Editing a minibinder against a YdbL family protein

The target is a YdbL family protein from the bacterium Algihabitans. The binding site lies mainly on its helices, where nonpolar side chains sit beside charged and polar ones.

Target sequence: MPMTRRIFLRRSAGTAATLTVGFLVGGTLLAGGPGAALAQSAEDLKRRGLAGENLNGFLVARDSSVNARVNAINAERSEVYRQRAAQQGVDAATIGQIYAREIIEASPAGTWYQSSGGQWVQK

Starting design, a helical minibinder of 68 residues: QENLEEITKIFFERNKDKLKGMSEDEARKFMKEWIKETFGKDGSLSKSERMPILVDMIVQFKKLLEQQ

At the start, the binder's third helix lies against target I98, Y99 and I103 and reaches R84 and Q88, while its second helix faces target R101, E102 and E105. All structures and effects here are model-based predictions, untested by experiment. Each variant is made from the best design so far, the incumbent, and compared with it.

What does R28F do? Binder R28, in the second helix, forms salt bridges with target E102 and E105, but also rests against the similarly charged R101.

Result: Computed binding goes down, and the starting design stays. Phenylalanine lies against target R101 and E102 in a shifted pose. Losing the salt bridges probably costs more than relieving the repulsion gains.

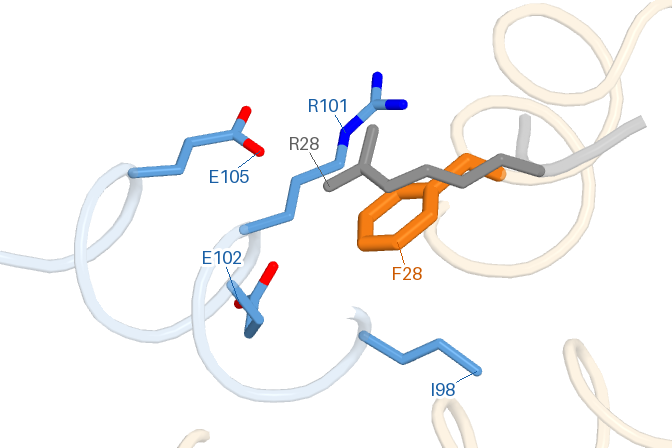
R28F beside target R101, E102 and E105, with the old side chain gray, the new one orange and target residues blue. These views use one predicted model apiece and draw its polar contacts as dashes; the text goes by what most predictions agree on, which may be fewer bonds.

How does M51Y fare? Binder M51, in the third helix, nestles against target Y99, E102 and I103.

Result: Predicted affinity is much lower. The tyrosine meets target V21 and V25 instead, and as the binder moves, its D56 loses a salt bridge to target R84. A rigid ring may not fit where flexible methionine does.

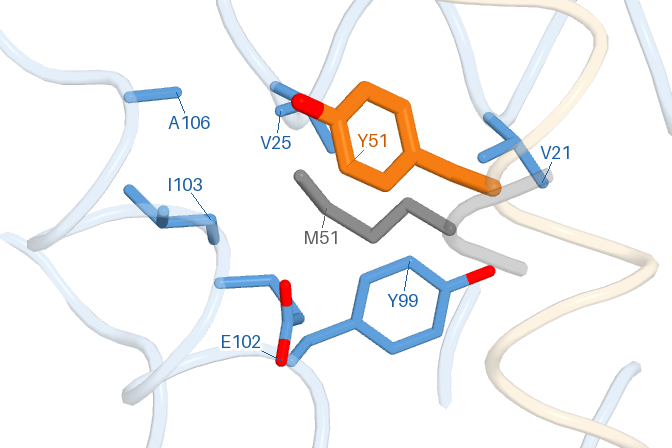
M51Y with target V21, V25, Y99, E102 and I103.

What happens with Q1E, R28M and V59P together? Binder Q1 grazes target S12 and A16, R28 pairs with the two glutamates, and V59 leans on target Q88.

Result: The predicted effect is strongly negative. The binder cannot be placed reliably, so its new contacts are unknown. Proline could disrupt the third helix and methionine cannot form salt bridges, but this variant does not separate the causes.

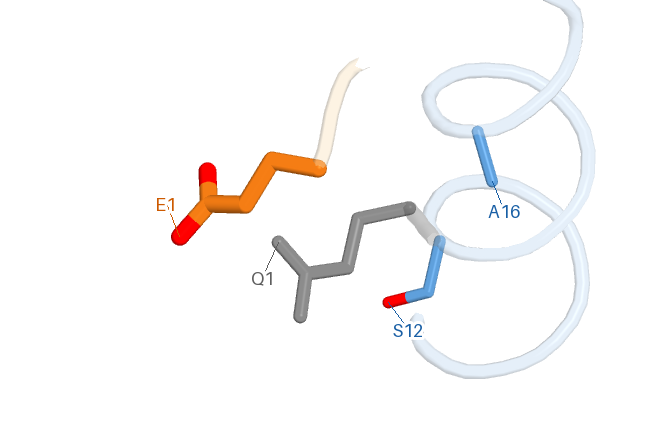
Q1E near target S12 and A16, with the variant overlaid on the earlier design's pose.

What about L4Y, E49I and D56Q? Binder L4 has no lasting target contact, E49 brushes target L29, and D56 makes a salt bridge to target R84 and a hydrogen bond to Q88.

Result: The combination is predicted to be neutral and is not kept. Binder Y4 just reaches target R84, I49 has no consistent partner, and Q56 rests on target Q88. Binder M51 also slips off target I103. The D56 salt bridge may be dispensable, unless the other edits compensate for its loss.

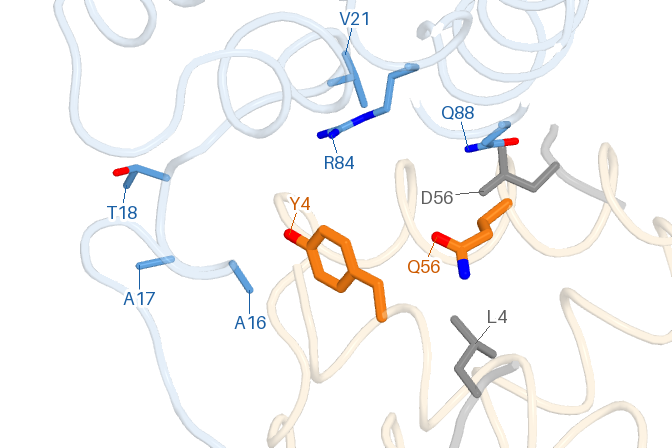
D56Q and L4Y with target A16, A17, T18, V21, R84 and Q88.

Does E49Q alone make a difference? It removes the charge from a binder side chain that only skims target L29.

Result: Computed binding is essentially unchanged, and the incumbent stays. Binder Q49 lightly touches target T28, and binder I58 gains contact with target E102. A charge this peripheral seems to matter little.

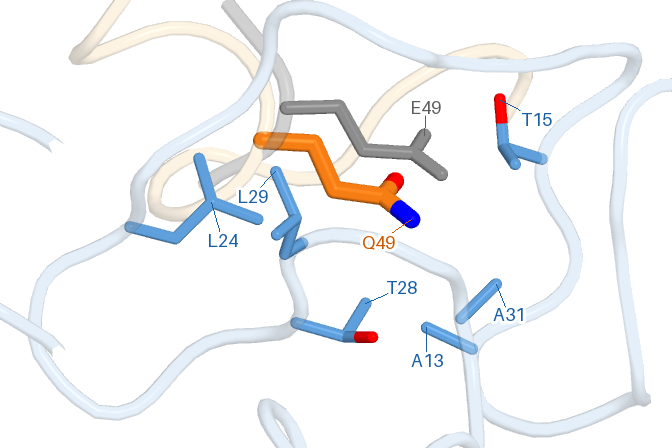
E49Q near target L24, T28 and L29.

What does R28M do on its own? Methionine is long and flexible, like the arginine that bridges to target E102 and E105, but uncharged.

Result: Computed binding goes down sharply. The pose changes, leaving methionine only a glancing contact with target E102. As with phenylalanine, the missing charge is a likely cause, and this edit could explain much of the earlier loss with Q1E and V59P.

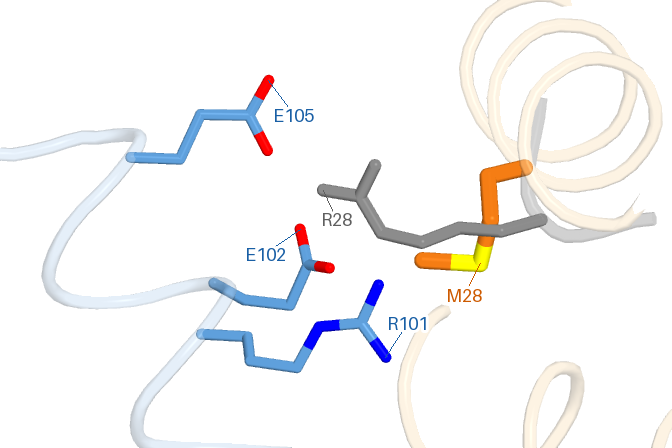
R28M with target R101, E102 and E105.

How do L4I, V55F and D56N behave together? Binder L4 has no regular partner, V55 sits against target I98 and Y99, and D56 engages target R84 and Q88.

Result: The set is predicted to be highly deleterious, and no dependable pose emerges. Phenylalanine may be too bulky for the space valine fills, although the other edits could share the blame.

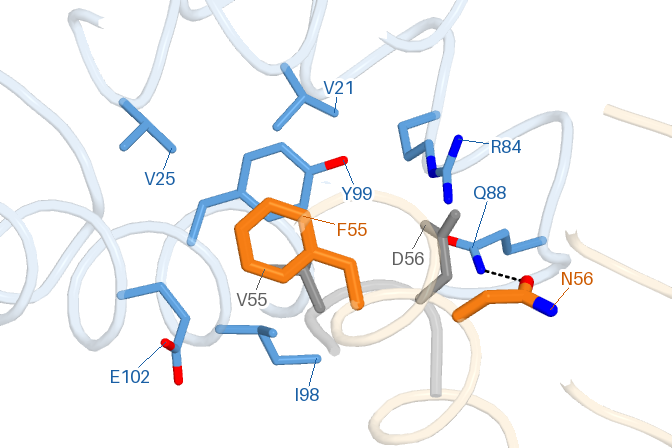
V55F and D56N with target R84, Q88, I98 and Y99.

What follows from K32Y? Binder K32, one helical turn from R28, also forms salt bridges with target E102 and E105.

Result: Predicted affinity is about the same, so lysine stays. Tyrosine makes no persistent contact, and binder R28 loses its hold on target R101 and E105, while binder N3 picks up target L24. The contacts do not readily explain why these losses are tolerated.

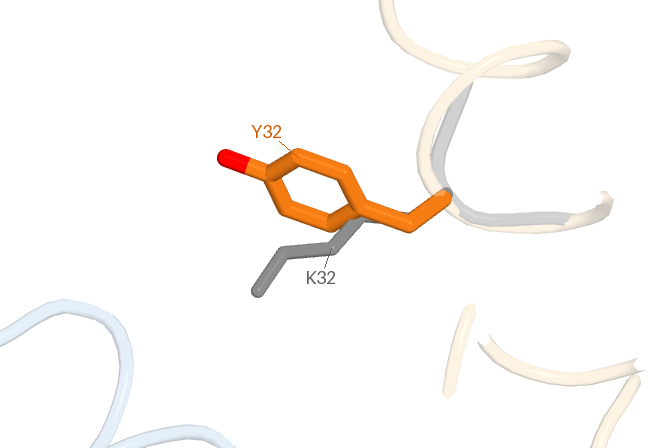
K32Y, with the old binder overlaid on the new pose and no target residue near enough to draw.

What is the effect of L4A, S44K and P52M? Neither binder L4 nor the loop residue S44 touches the target consistently, while P52, in the third helix, lies against target V21 and L24.

Result: Computed binding goes up, and all three edits enter the new incumbent. Binder A4 and K44 make no stable contacts, but M52 lies against target R84 in an altered pose. Methionine suits a helix better than proline and can pack along the hydrocarbon part of arginine. That is a plausible explanation, though this variant alone cannot assign the credit.

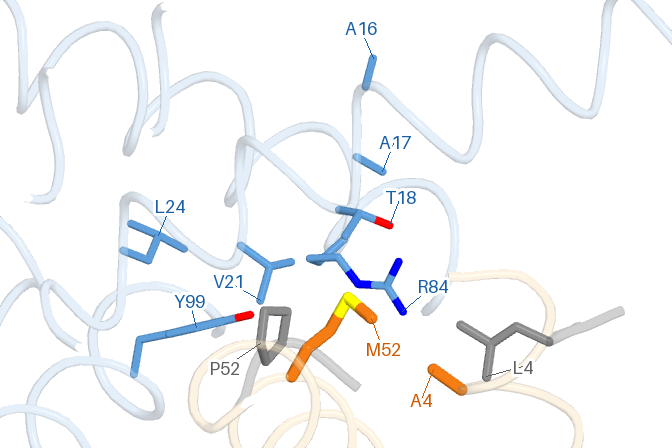
P52M and L4A with target V21, L24, R84 and Y99.

How does the new incumbent respond to S48M? Binder S48 is a small polar residue early in the third helix, touching target V25.

Result: The predicted effect is negative. Methionine finds no steady partner, and the binder shifts so that its I7 and F39 meet target F8 and its M52 meets target Y99. A small side chain may fit better beside target V25, and the added contacts apparently do not compensate.

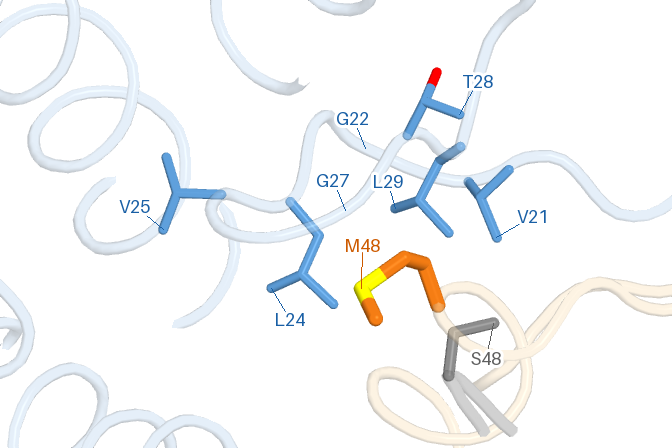
S48M near target V21, L24, V25 and T28.

What do R28I, M51L and V59I do together? Binder R28 pairs with the target glutamates, M51 contacts target Y99, E102 and I103, and V59 now touches target Q88 and V90.

Result: Predicted affinity is far lower. Binder L51 keeps the same partners and I59 reaches target Q88, I95 and I98, but I28 hardly meets target R101 and E102, and M52 leaves target R84. Given the single edits at position 28, losing arginine is the leading suspect, though the other two edits are not cleared.

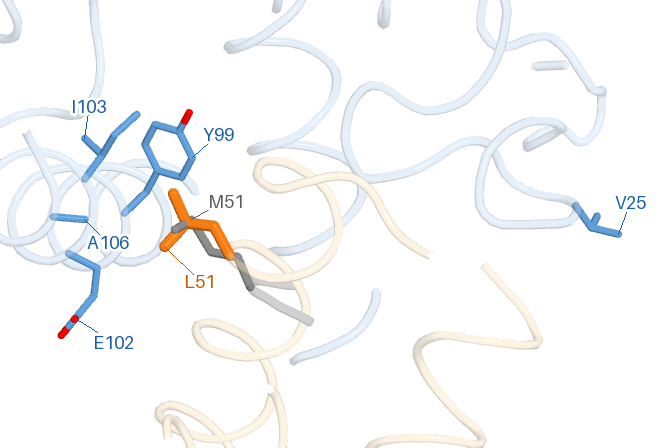
M51L with target Y99, E102 and I103.

What if M52P restores the original proline? Binder M52 currently rests on target R84, and A4 and K44 stay in place.

Result: The reversal is predicted to be strongly deleterious. The pose moves, and a backbone hydrogen bond to target R84 replaces the side-chain packing. This isolates position 52 and supports methionine as a source of the earlier gain, whether through packing, helix stability or both.

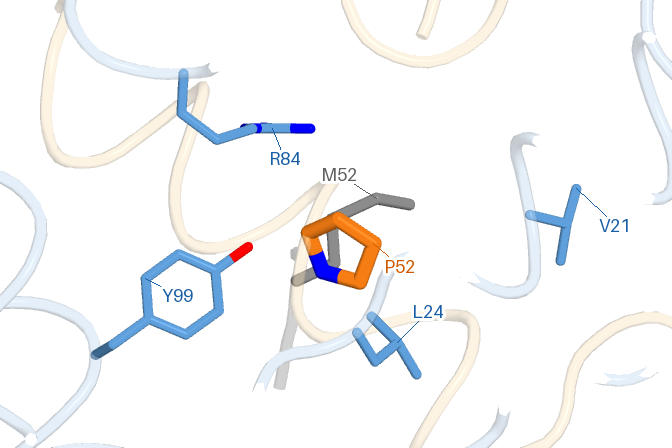
M52P with target V21, L24, R84 and Y99.

What comes of A4D, F39Y and D42N? None of these binder residues, in the first and second helices, has a sustained target contact.

Result: Computed binding goes down steeply. The pose shifts, yet the new residues also lack steady partners, so direct contacts do not explain the loss. An effect on the binder's own fold is possible.

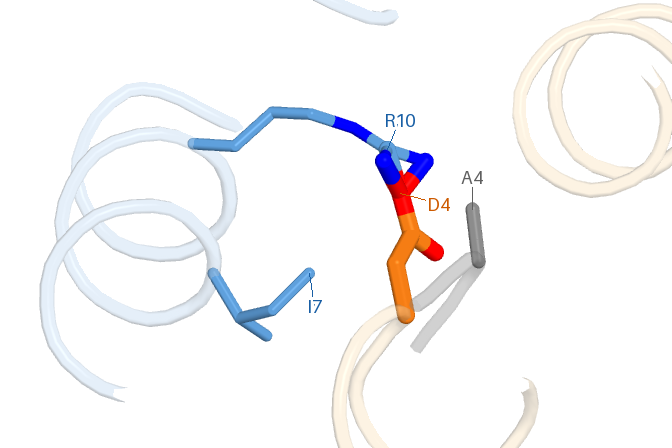
A4D near target I7 and R10.

How does K47L fare? It swaps a charged side chain for a greasy one at a third-helix position with no regular target contact.

Result: Predicted affinity is lower, and the incumbent holds. Leucine finds no partner either, although binder M52 gains a backbone hydrogen bond to target R84. The contacts offer no clear cause.

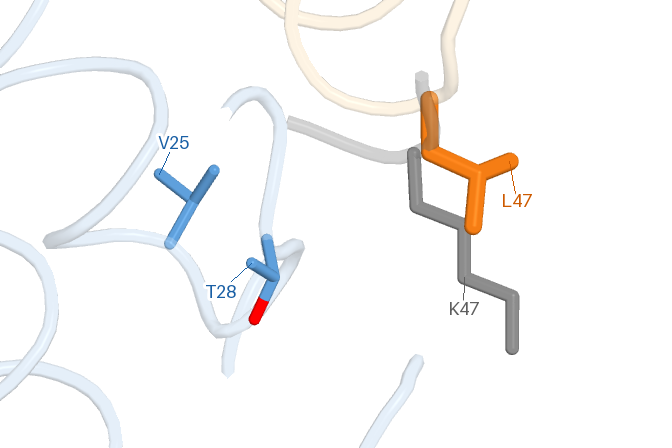
K47L near target V25 and T28.

What does R28Y do? Tyrosine offers a ring and a hydroxyl where the binder's arginine lies against target R101 and bridges to E102 and E105.

Result: The predicted effect is large and negative. Tyrosine keeps contact with target R101 and hydrogen bonds to E102, but binder M52 comes away from target R84. A neutral hydrogen bond seems a poor substitute for the salt bridges, consistent with the other uncharged replacements here.

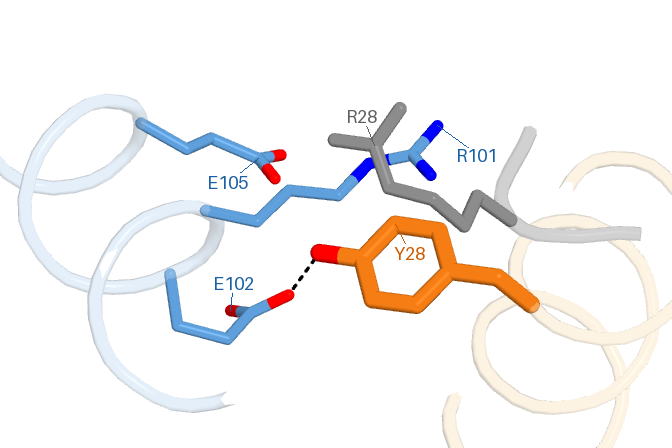
R28Y with target R101, E102 and E105.

What about K32R? Binder K32 pairs with target E102 and E105, and arginine carries the same charge on a broader group.

Result: The edit is predicted to be beneficial and joins the incumbent. Binder R32 keeps both salt bridges and also packs against target E105, despite nearing the positive R101, while binder R28 gives up its bridge to E105. Since tyrosine is neutral here in an earlier incumbent, the gain may reflect arginine's reach and shape more than charge alone.

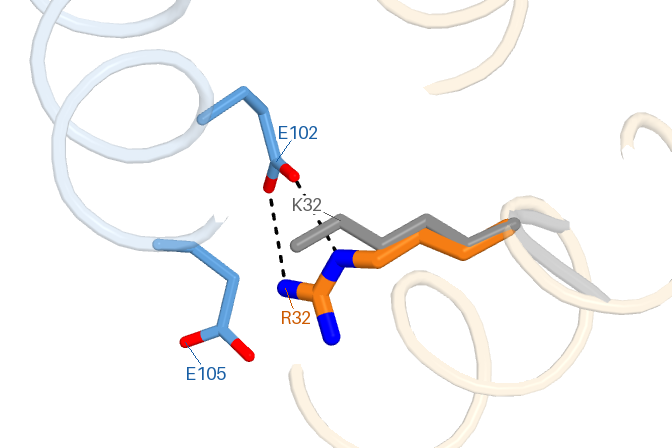
K32R with target E102 and E105, the old binder overlaid on the new pose.

Does N3D change anything? It adds a negative charge in the first helix, where binder N3 touches target I7.

Result: Computed binding stays about level, and the edit is not adopted. Aspartate contacts the neighbouring target F8 as the pose adjusts, suggesting a loose contact with little preference between these similarly sized residues.

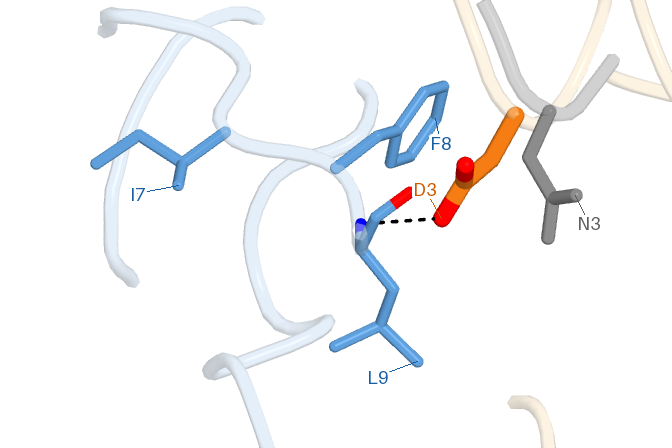
N3D near target I7, F8 and L9.

The best design overall carries L4A, K32R, S44K and P52M. Its predicted affinity is much higher than that of the starting design, and its interface is modelled with confidence.

Final sequence: QENAEEITKIFFERNKDKLKGMSEDEARKFMREWIKETFGKDGKLSKSERMMILVDMIVQFKKLLEQQ

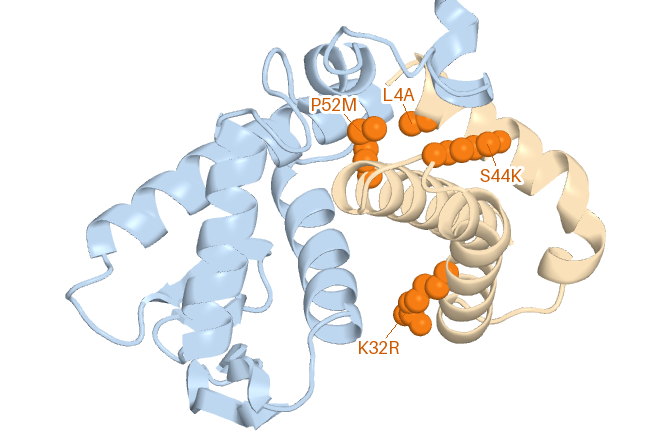
The whole final complex, with the target pale blue, the binder pale orange and the side chains that differ from the start as orange spheres.

For this target, the predictions favor arginines at binder positions 28 and 32, facing the acidic patch of target E102 and E105. Position 28 is the more demanding, since computed binding goes down with every uncharged replacement tried. Nearby, binder D25 pairs with target R101, though no variant tests it.

Along the third helix, the predictions favor flexible nonpolar side chains at positions 51 and 52, with one methionine against target Y99, E102 and I103 and the other against R84. Binder L54, V55, I58 and V59 continue the packing across target E102, Y99, I98 and Q88. Binder D56, Q60 and K63 add hydrogen bonds to target Q88, and D56 also bridges to R84, though none of these polar contacts is shown to be essential.

The predictions argue against tyrosine at binder position 51, proline at 52, methionine at 48 and leucine at 47. Phenylalanine at 55 and proline at 59 are also suspect, but appear only alongside other edits. Positions outside the interface deserve care too, because computed binding can fall even when the edited residues make no lasting contact with the target.